The target was a DUF2624 domain-containing protein from the Terrabacteria group.

Target sequence: MFQLIKNYVSKMKIEDVRKFALKNGIELSDSELDFVYRFVKKNYEALYANPNIDLSKYKNHFSEENYQKIMKLVTEYKAKYLGM

Starting nanobody binder, numbered sequentially along its chain: QVQLVESGGGVVQPGRSLRLSCAASGSISSIVTMGWYRQAPGKQRELVASINVVYNYINYADSVKGRFTISRDNSKNTMYLQMNSLKPEDTAVYYCYAVAFNLSPEDTDLFAKYWGQGTQVTVSS

Folding the sequences together gives this model.
């Protein structure tokens, strides 16, 4: 599983992140998109190791609207797909 | 592509036990979650039990806690549901399901769900 995620992240492009967000009703600014892309590239190992990591400390990188949408999406995906 | 085949359903008396099996085939290395849903006539499909094979979370519906046990074998190709102390209200079609991680980031679907065809469990005296 981890190797599959590592390969996924290695292939991931910034526009993949934009398209995924748009599909889920989240229109990221250019700065928000850059942050999310770099954050995932840098931190996917930590996110994989602890899926309950506290993300609230990154709130200031987003508009209030986009932060709320992102946290709702994360919560919904955990419940729907990961049984969390 | 994941294919799921359930077996082990049947007609039993209240208080008896059944063991359901779910055999997975195809692209099984990408599976992150497996579990069971059930649907009684005229009711919505409901979660019975799930196991996350990455983080080892196991969930049960309140109505089955202490009576049902979800497990996987060491090969990780087959999942089981041991159903003890069966009640008439457990009567339903039981569906195996799996959630798989999508390997292609250009595809906007991060996960895919797969369903078996269902197996009937009837608890009647």
């Amino acid at each position: 599983m981890f190797q599959l995620i590592k390969n996924y992240v290695s292939k991931m492009k910034i526009e993949d992140v934009r398209k995924f967000a748009l599909k889920n009703g989240i229109e990221l600014s250019d700065s928000e998109l850059d942050f999310v892309y770099r954050f995932v590239k840098k931190n996917y190992e930590a996110l994989y190791a602890n899926p309950n990591i506290d993300l609230s400390k990154y709130k200031n990188h987003f508009s209030e609207e986009n932060y709320q949408k992102i946290m709702k999406l994360v919560t919904e995906y955990k419940a729907k797909y990961l049984g969390m | 592509q994941v294919q799921l085949v359930e077996s082990g359903g049947g007609v039993v008396q209240p208080g008896r036990s059944l063991r359901l099996s779910c055999a997975a085939s195809g692209s099984i290395s990408s599976i992150v979650t497996m579990g069971w849903y059930r649907q009684a006539p005229g009711k919505q499909r409901e979660l019975v039990a799930s196991i996350n094979v990455v983080y080892n979370y196991i969930n049960y519906a309140d109505s089955v806690k202490g009576r049902f046990t979800i497990s996987r074998d060491n090969s990780k190709n087959t999942m089981y549901l041991q159903m003890n102390s069966l009640k008439p209200e457990d009567t339903a079609v039981y569906y195996c399901y799996a959630v798989a991680f999508n390997l292609s980031p250009e595809d906007t679907d991060l996960f895919a769900k797969y369903w078996g065809q269902g197996t009937q469990v009837t608890v009647s005296s």

All structures and binding outcomes here were computed, and none was tested by experiment.

The first mutant combined N52M and T108W. In the starting design, binder N52 (CDR2) hydrogen-bonded to the backbone of target L82, while binder T108 (CDR3) lay against target K19 and K23 and hydrogen-bonded to the latter. With both substitutions, the modelled complex appeared far less stable than the starting one. No reliable binding geometry emerged. Both positions had lost small polar side chains, so missing hydrogen bonds or added bulk could have been responsible.

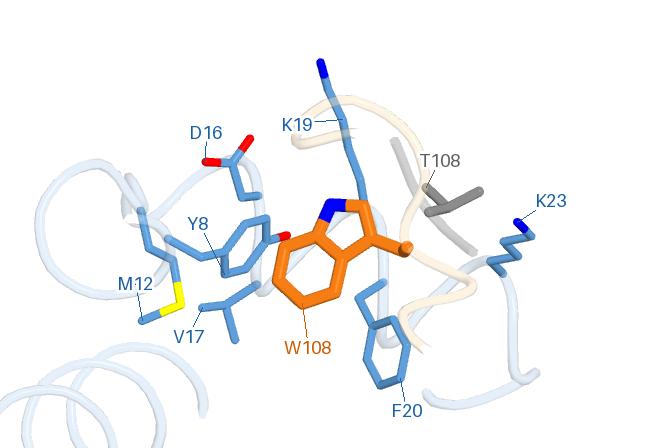
Binder substitution T108W near target K19, F20 and K23, with the old side chain in gray, the new one in orange and target residues in blue. Only one of the repeated predictions is pictured each time, with dashes for its possible hydrogen bonds; the discussion ignores those that don't recur across predictions.

The next mutant carried N52S, L110G and F111W. Besides the bond from binder N52 to target L82, this involved two CDR3 residues: L110 touched target Y8, F20 and Y77, and F111 touched target Y77, Y81 and L82. Predicted binding was much looser than for the incumbent, still the starting design. The binder could not be placed with confidence. Removing the leucine and enlarging its neighbor may have spoiled the fit to this largely aromatic surface, although N52S could also have contributed.

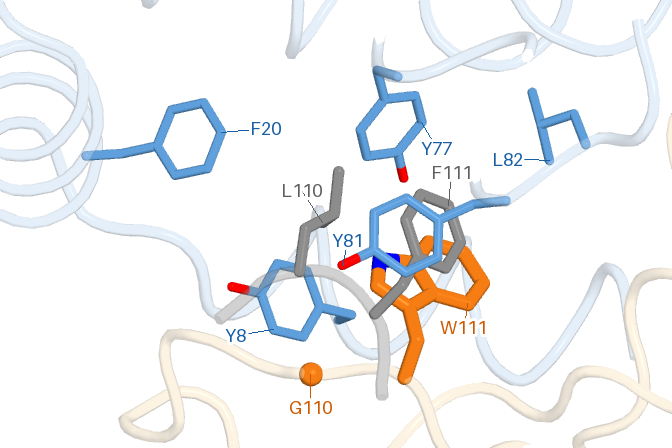
F111W and L110G beside target Y8, F20, Y77, Y81 and L82.

Y57W, L103W and T108V were then tested together. Binder Y57 (CDR2) hydrogen-bonded to target N52 and rested on M84, binder L103 (CDR3) contacted target L4, and binder T108 bonded to target K23. The set probably left the binder holding the target far less tightly. Without a dependable model, crowding by the tryptophans could not be distinguished from loss of the hydroxyl groups.

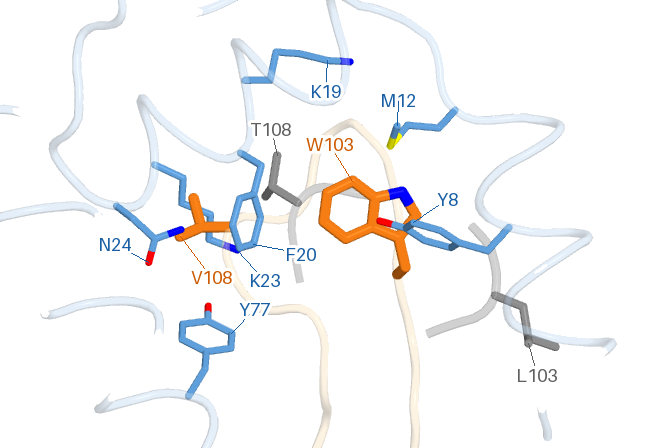
T108V and L103W, laid onto the earlier design's pose, near target Y8, K19, F20 and K23.

N59Y replaced a CDR2 asparagine that hydrogen-bonded to the backbone of target G83. Where this single substitution was made, predicted affinity fell steeply. The binder's position became uncertain, plausibly because a bulky ring could not reproduce the short amide's approach to the target backbone.

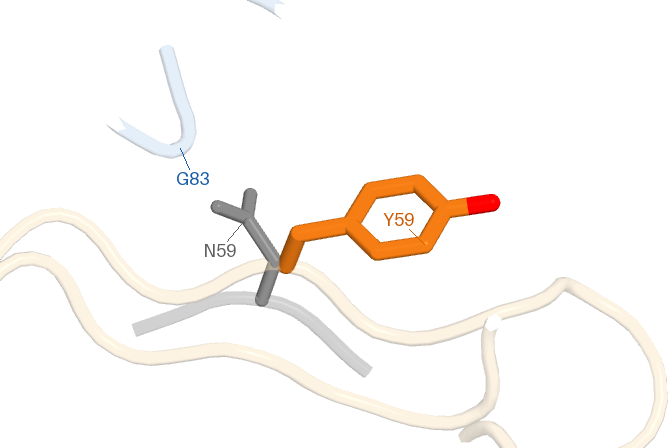
N59Y next to target G83.

Y57W was next examined alone, replacing the binder tyrosine that met target N52 and M84. Carrying it, the binder was expected to attach less firmly than the incumbent. No well-defined complex was obtained. The larger indole may have fitted poorly beside the target's C-terminal residues.

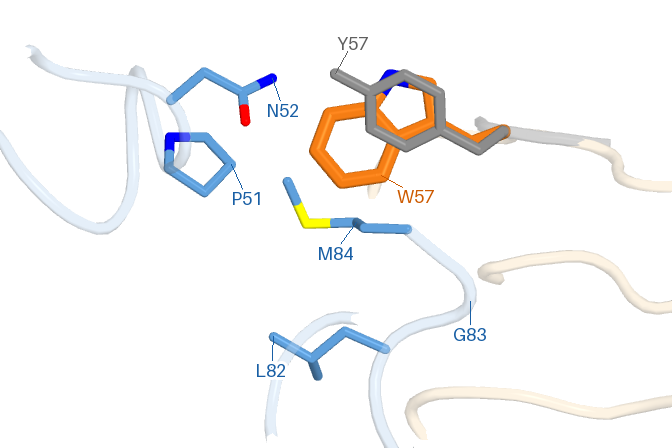
Y57W among target P51, N52, L82, G83 and M84.

S104D added a negative charge in CDR3, where the binder serine only grazed target Y8. On this prediction, the substitution would make binding weaker. The model gave no trustworthy arrangement, and the serine's marginal contact did not explain the loss.

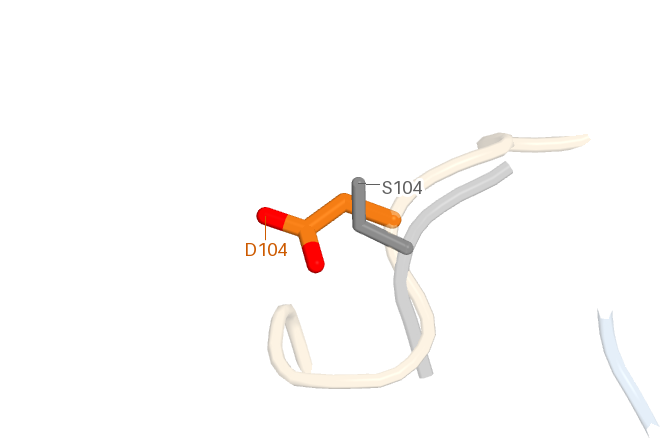
S104D, with no target residue close enough to be drawn.

V32P was paired with S104R. Binder V32 (CDR1) sat against target M1 and L82, whereas binder S104 scarcely reached the target. Carrying the pair, the modelled complex appeared much less stable than the incumbent's. Its geometry was unresolved. Proline restricts the backbone and may have distorted CDR1, but an effect of the arginine could not be excluded.

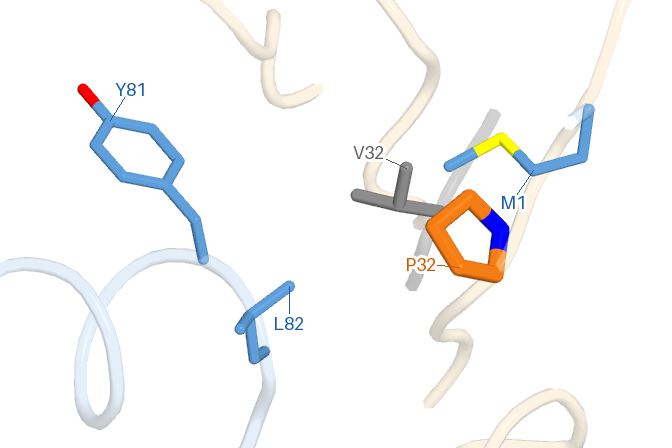
V32P beside target M1, Y81 and L82.

The following mutant combined Y57K, L103G and S104D, altering the binder residues that contacted target N52 and M84, contacted L4, and grazed Y8, respectively. It was predicted to bind more tightly and became the incumbent. Binder K57 hydrogen-bonded to the backbone of target G83, while binder G103 and D104 made only glancing contacts. The unchanged binder F101, already against target I5 and Y8, now also reached M1 and L4. Removing the leucine may have made room for that ring. No substitution could be credited individually, however, and S104D had been unfavorable alone.

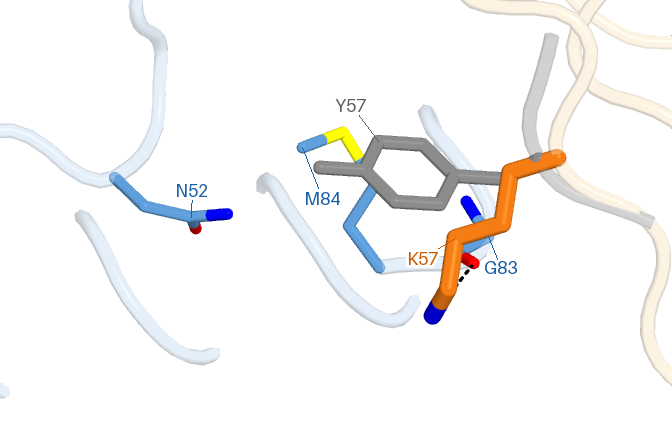
Y57K near target N52, G83 and M84.

G103L, P105F and D109T were introduced into this new incumbent. Binder G103 brushed target Y8 and K11, binder P105 nestled against target Y8, K11, M12 and D16, and binder D109 formed a salt bridge with target K23. The substitutions probably left the binder less tightly bound. Binder F105 kept the proline's partners, but T109 lost the salt bridge and merely skimmed target Y77. The restored leucine touched target L4 while binder F101 lost it, suggesting competition for that surface.

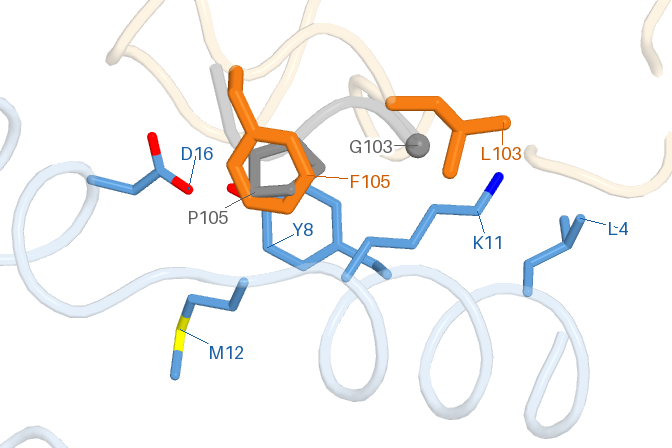
P105F and G103L near target L4, Y8, K11, M12 and D16.

V54L and N59T both lay in CDR2, where the valine contacted target M1 and Y48 and the asparagine bonded to the backbone of target G83. With these substitutions, computed affinity slipped below the incumbent's. Binder L54 gained no new partners, and T59 hardly reached target G83. The lost hydrogen bond was a likely cause, consistent with the N59Y result.

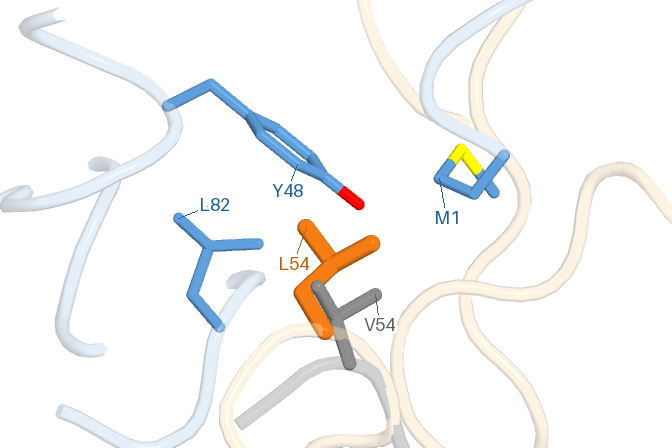
V54L against target M1, Y48 and L82.

D109S and K113R changed the binder aspartate paired with target K23 and the CDR3 lysine lying against target K80 and Y81. Carrying both, the binder was expected to attach more firmly, and this mutant replaced the incumbent. Binder S109 kept a link to target K23 through a hydrogen bond, so the salt bridge was apparently dispensable. Binder R113 rested on target K80 despite the proximity of like charges. These contacts did not clearly account for the gain.

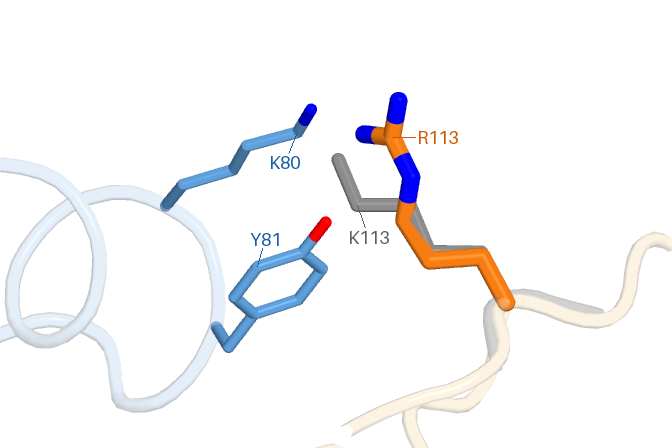
K113R beside target K80 and Y81.

Y55P replaced a CDR2 tyrosine that hydrogen-bonded to the backbone of target Y48 and lay across P51 and M84. On this prediction, binding would be far weaker than the incumbent's. No credible placement was found. Proline offered neither the aromatic face nor the hydroxyl, and may also have bent the loop.

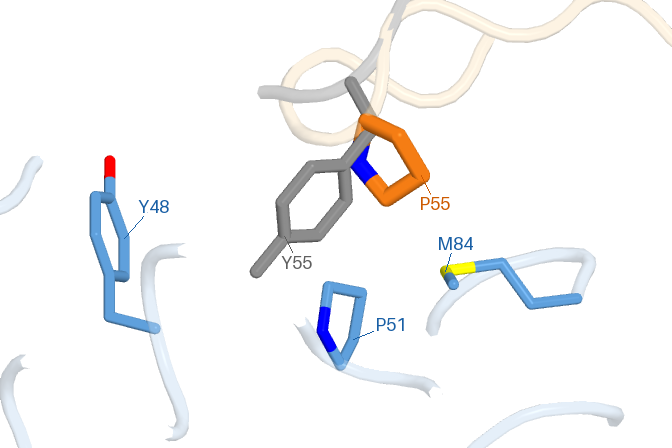
Y55P, laid onto the earlier design's pose, near target Y48, P51 and M84.

D104Y was combined with P105H. Binder D104 was only just in contact with target Y8, while binder P105 sat against target Y8, K11, M12 and D16. The modelled complex appeared less stable than the incumbent's. Binder Y104 remained peripheral, and H105 held no steady contact. Binder G103 also lost a backbone hydrogen bond to target K11, and binder T108 came away from target K19 and F20. This spread suggested that the loop had shifted, perhaps for want of the rigid proline.

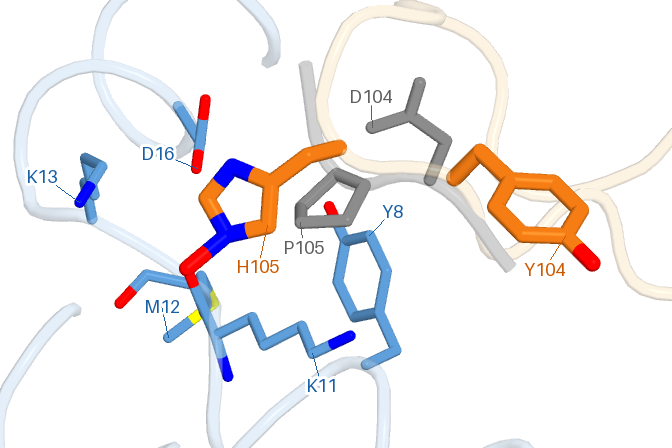
P105H and D104Y near target Y8, K11, M12, K13 and D16.

Another mutant carried I31W, Y55H and T108I. Binder I31 (CDR1) grazed target M1, binder Y55 engaged target Y48, P51 and M84, and binder T108 lay on target K19, F20 and K23, hydrogen-bonding to the lysine at 23. Predicted binding was much looser than the incumbent's, and the binder's placement was uncertain. Histidine may have been too short to replace the tyrosine, although the other substitutions could also have been at fault.

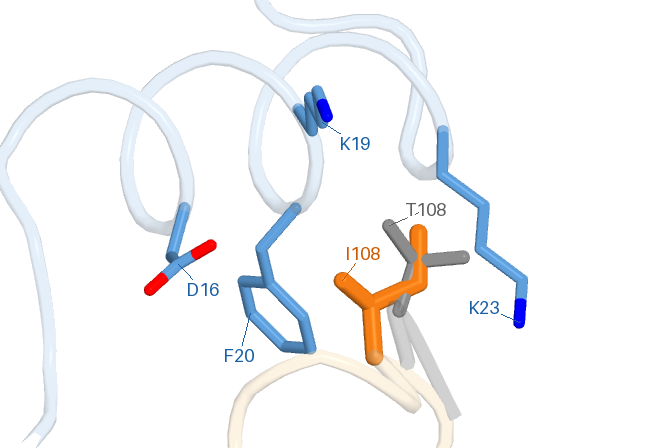
T108I near target D16, K19, F20 and K23.

G103L and P105F were then retested with binder S109 and R113 in place. The glycine's backbone bonded to target K11, and the proline contacted target Y8, K11, M12 and D16. The pair probably left the binder far less tightly bound. Binder F105 again retained the proline's partners, and L103 again took target L4. Binder F101 lost target M1 and L4, and binder T108 lost target F20. Larger side chains here seemed to displace neighboring contacts.

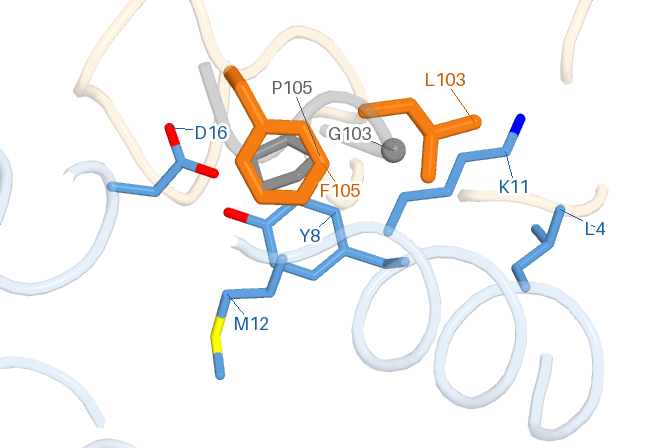
P105F and G103L alongside target L4, Y8, K11, M12 and D16.

S109D and F111V altered the binder serine bonded to target K23 and the phenylalanine set against target Y77, Y81 and L82. Where both were made, predicted affinity dropped sharply, and no convincing complex formed. Since aspartate at 109 had been tolerated earlier, the likelier cause was valine, too small to cover that hydrophobic surface.

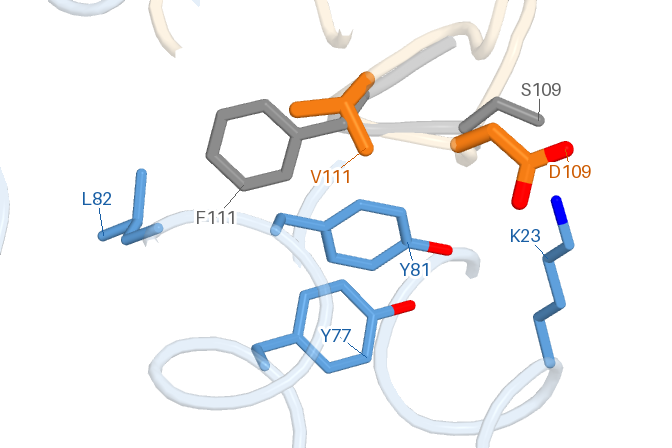
F111V and S109D, laid onto the earlier design's pose, near target K23, Y77, Y81 and L82.

N59S, E106Y and T108V were tested together. Binder N59 bonded to the backbone of target G83, binder E106 (CDR3) lightly touched target D16, and binder T108 bonded to target K23. This mutant was expected to attach far less firmly than the incumbent. Binder S59 only skimmed target G83, Y106 found no steady partner, and V108 kept its packing but lacked the hydrogen bond. Binder G103 lost its bond to target K11, and binder P105 left target M12 and D16. The accumulated losses probably explained the decline.

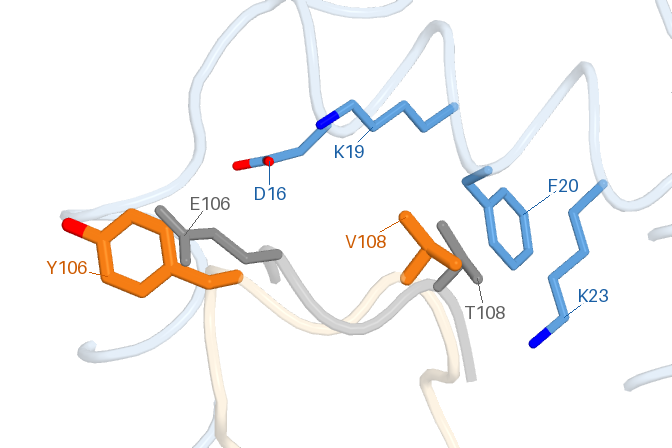
T108V and E106Y near target D16, K19, F20 and K23.

E106R reversed the charge of the binder glutamate at the edge of target D16. On this prediction, the substitution would make binding stronger, and it was retained. Binder R106 formed a salt bridge with target D16, lay against K13 and D16, and hydrogen-bonded to the backbone of K11. Replacing a likely repulsion with an attraction apparently outweighed the loss of the contacts between binder G103 and target K11 and between binder P105 and target D16.

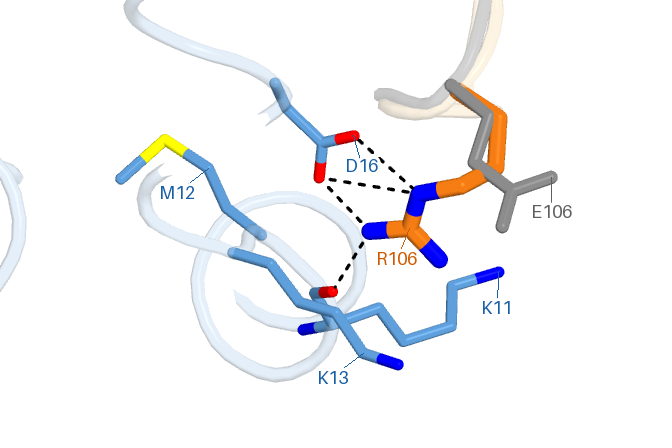
E106R among target K11, M12, K13 and D16.

This mutant was the best design overall, carrying Y57K, L103G, S104D, E106R, D109S and K113R. Its interface was modelled with confidence, and it was predicted to bind far better than the starting design.

Final sequence: QVQLVESGGGVVQPGRSLRLSCAASGSISSIVTMGWYRQAPGKQRELVASINVVYNKINYADSVKGRFTISRDNSKNTMYLQMNSLKPEDTAVYYCYAVAFNGDPRDTSLFARYWGQGTQVTVSS

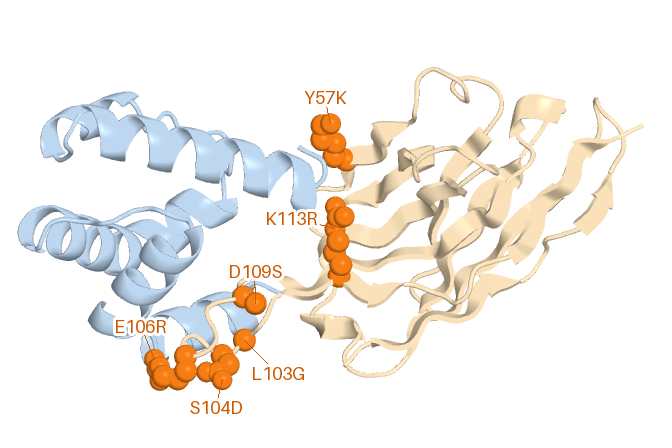
The whole final complex, with the target in pale blue, the binder in pale orange and side chains that differ from the start as orange spheres.

For this target, the predictions favored hydrophobic coverage of the helical surfaces, mainly from CDR3. Binder F101 covered target M1, L4, I5 and Y8, while binder L110 and F111 spanned target Y8, F20, Y77, Y81 and L82, supported by binder V32, V54 and V99. Compact residues suited the intervening loop, with glycine at 103, proline at 105 and threonine at 108, although these were changed only in combinations.

The preferred polar contacts largely used the target backbone: binder T33 bonded to Y81, binder N52 to L82, binder Y55 to Y48, binder N59 to G83 and, in the final model, binder R113 to K80. Arginine at binder position 106, facing target D16, was the only improvement traced to a single substitution, while serine at 109 sufficed opposite target K23.

The predictions argued against replacing binder Y55 or N59 and against tryptophan at 57. Combinations that resized binder L110 or F111, put proline at 32, or enlarged positions 103, 105 or 108 also fared poorly.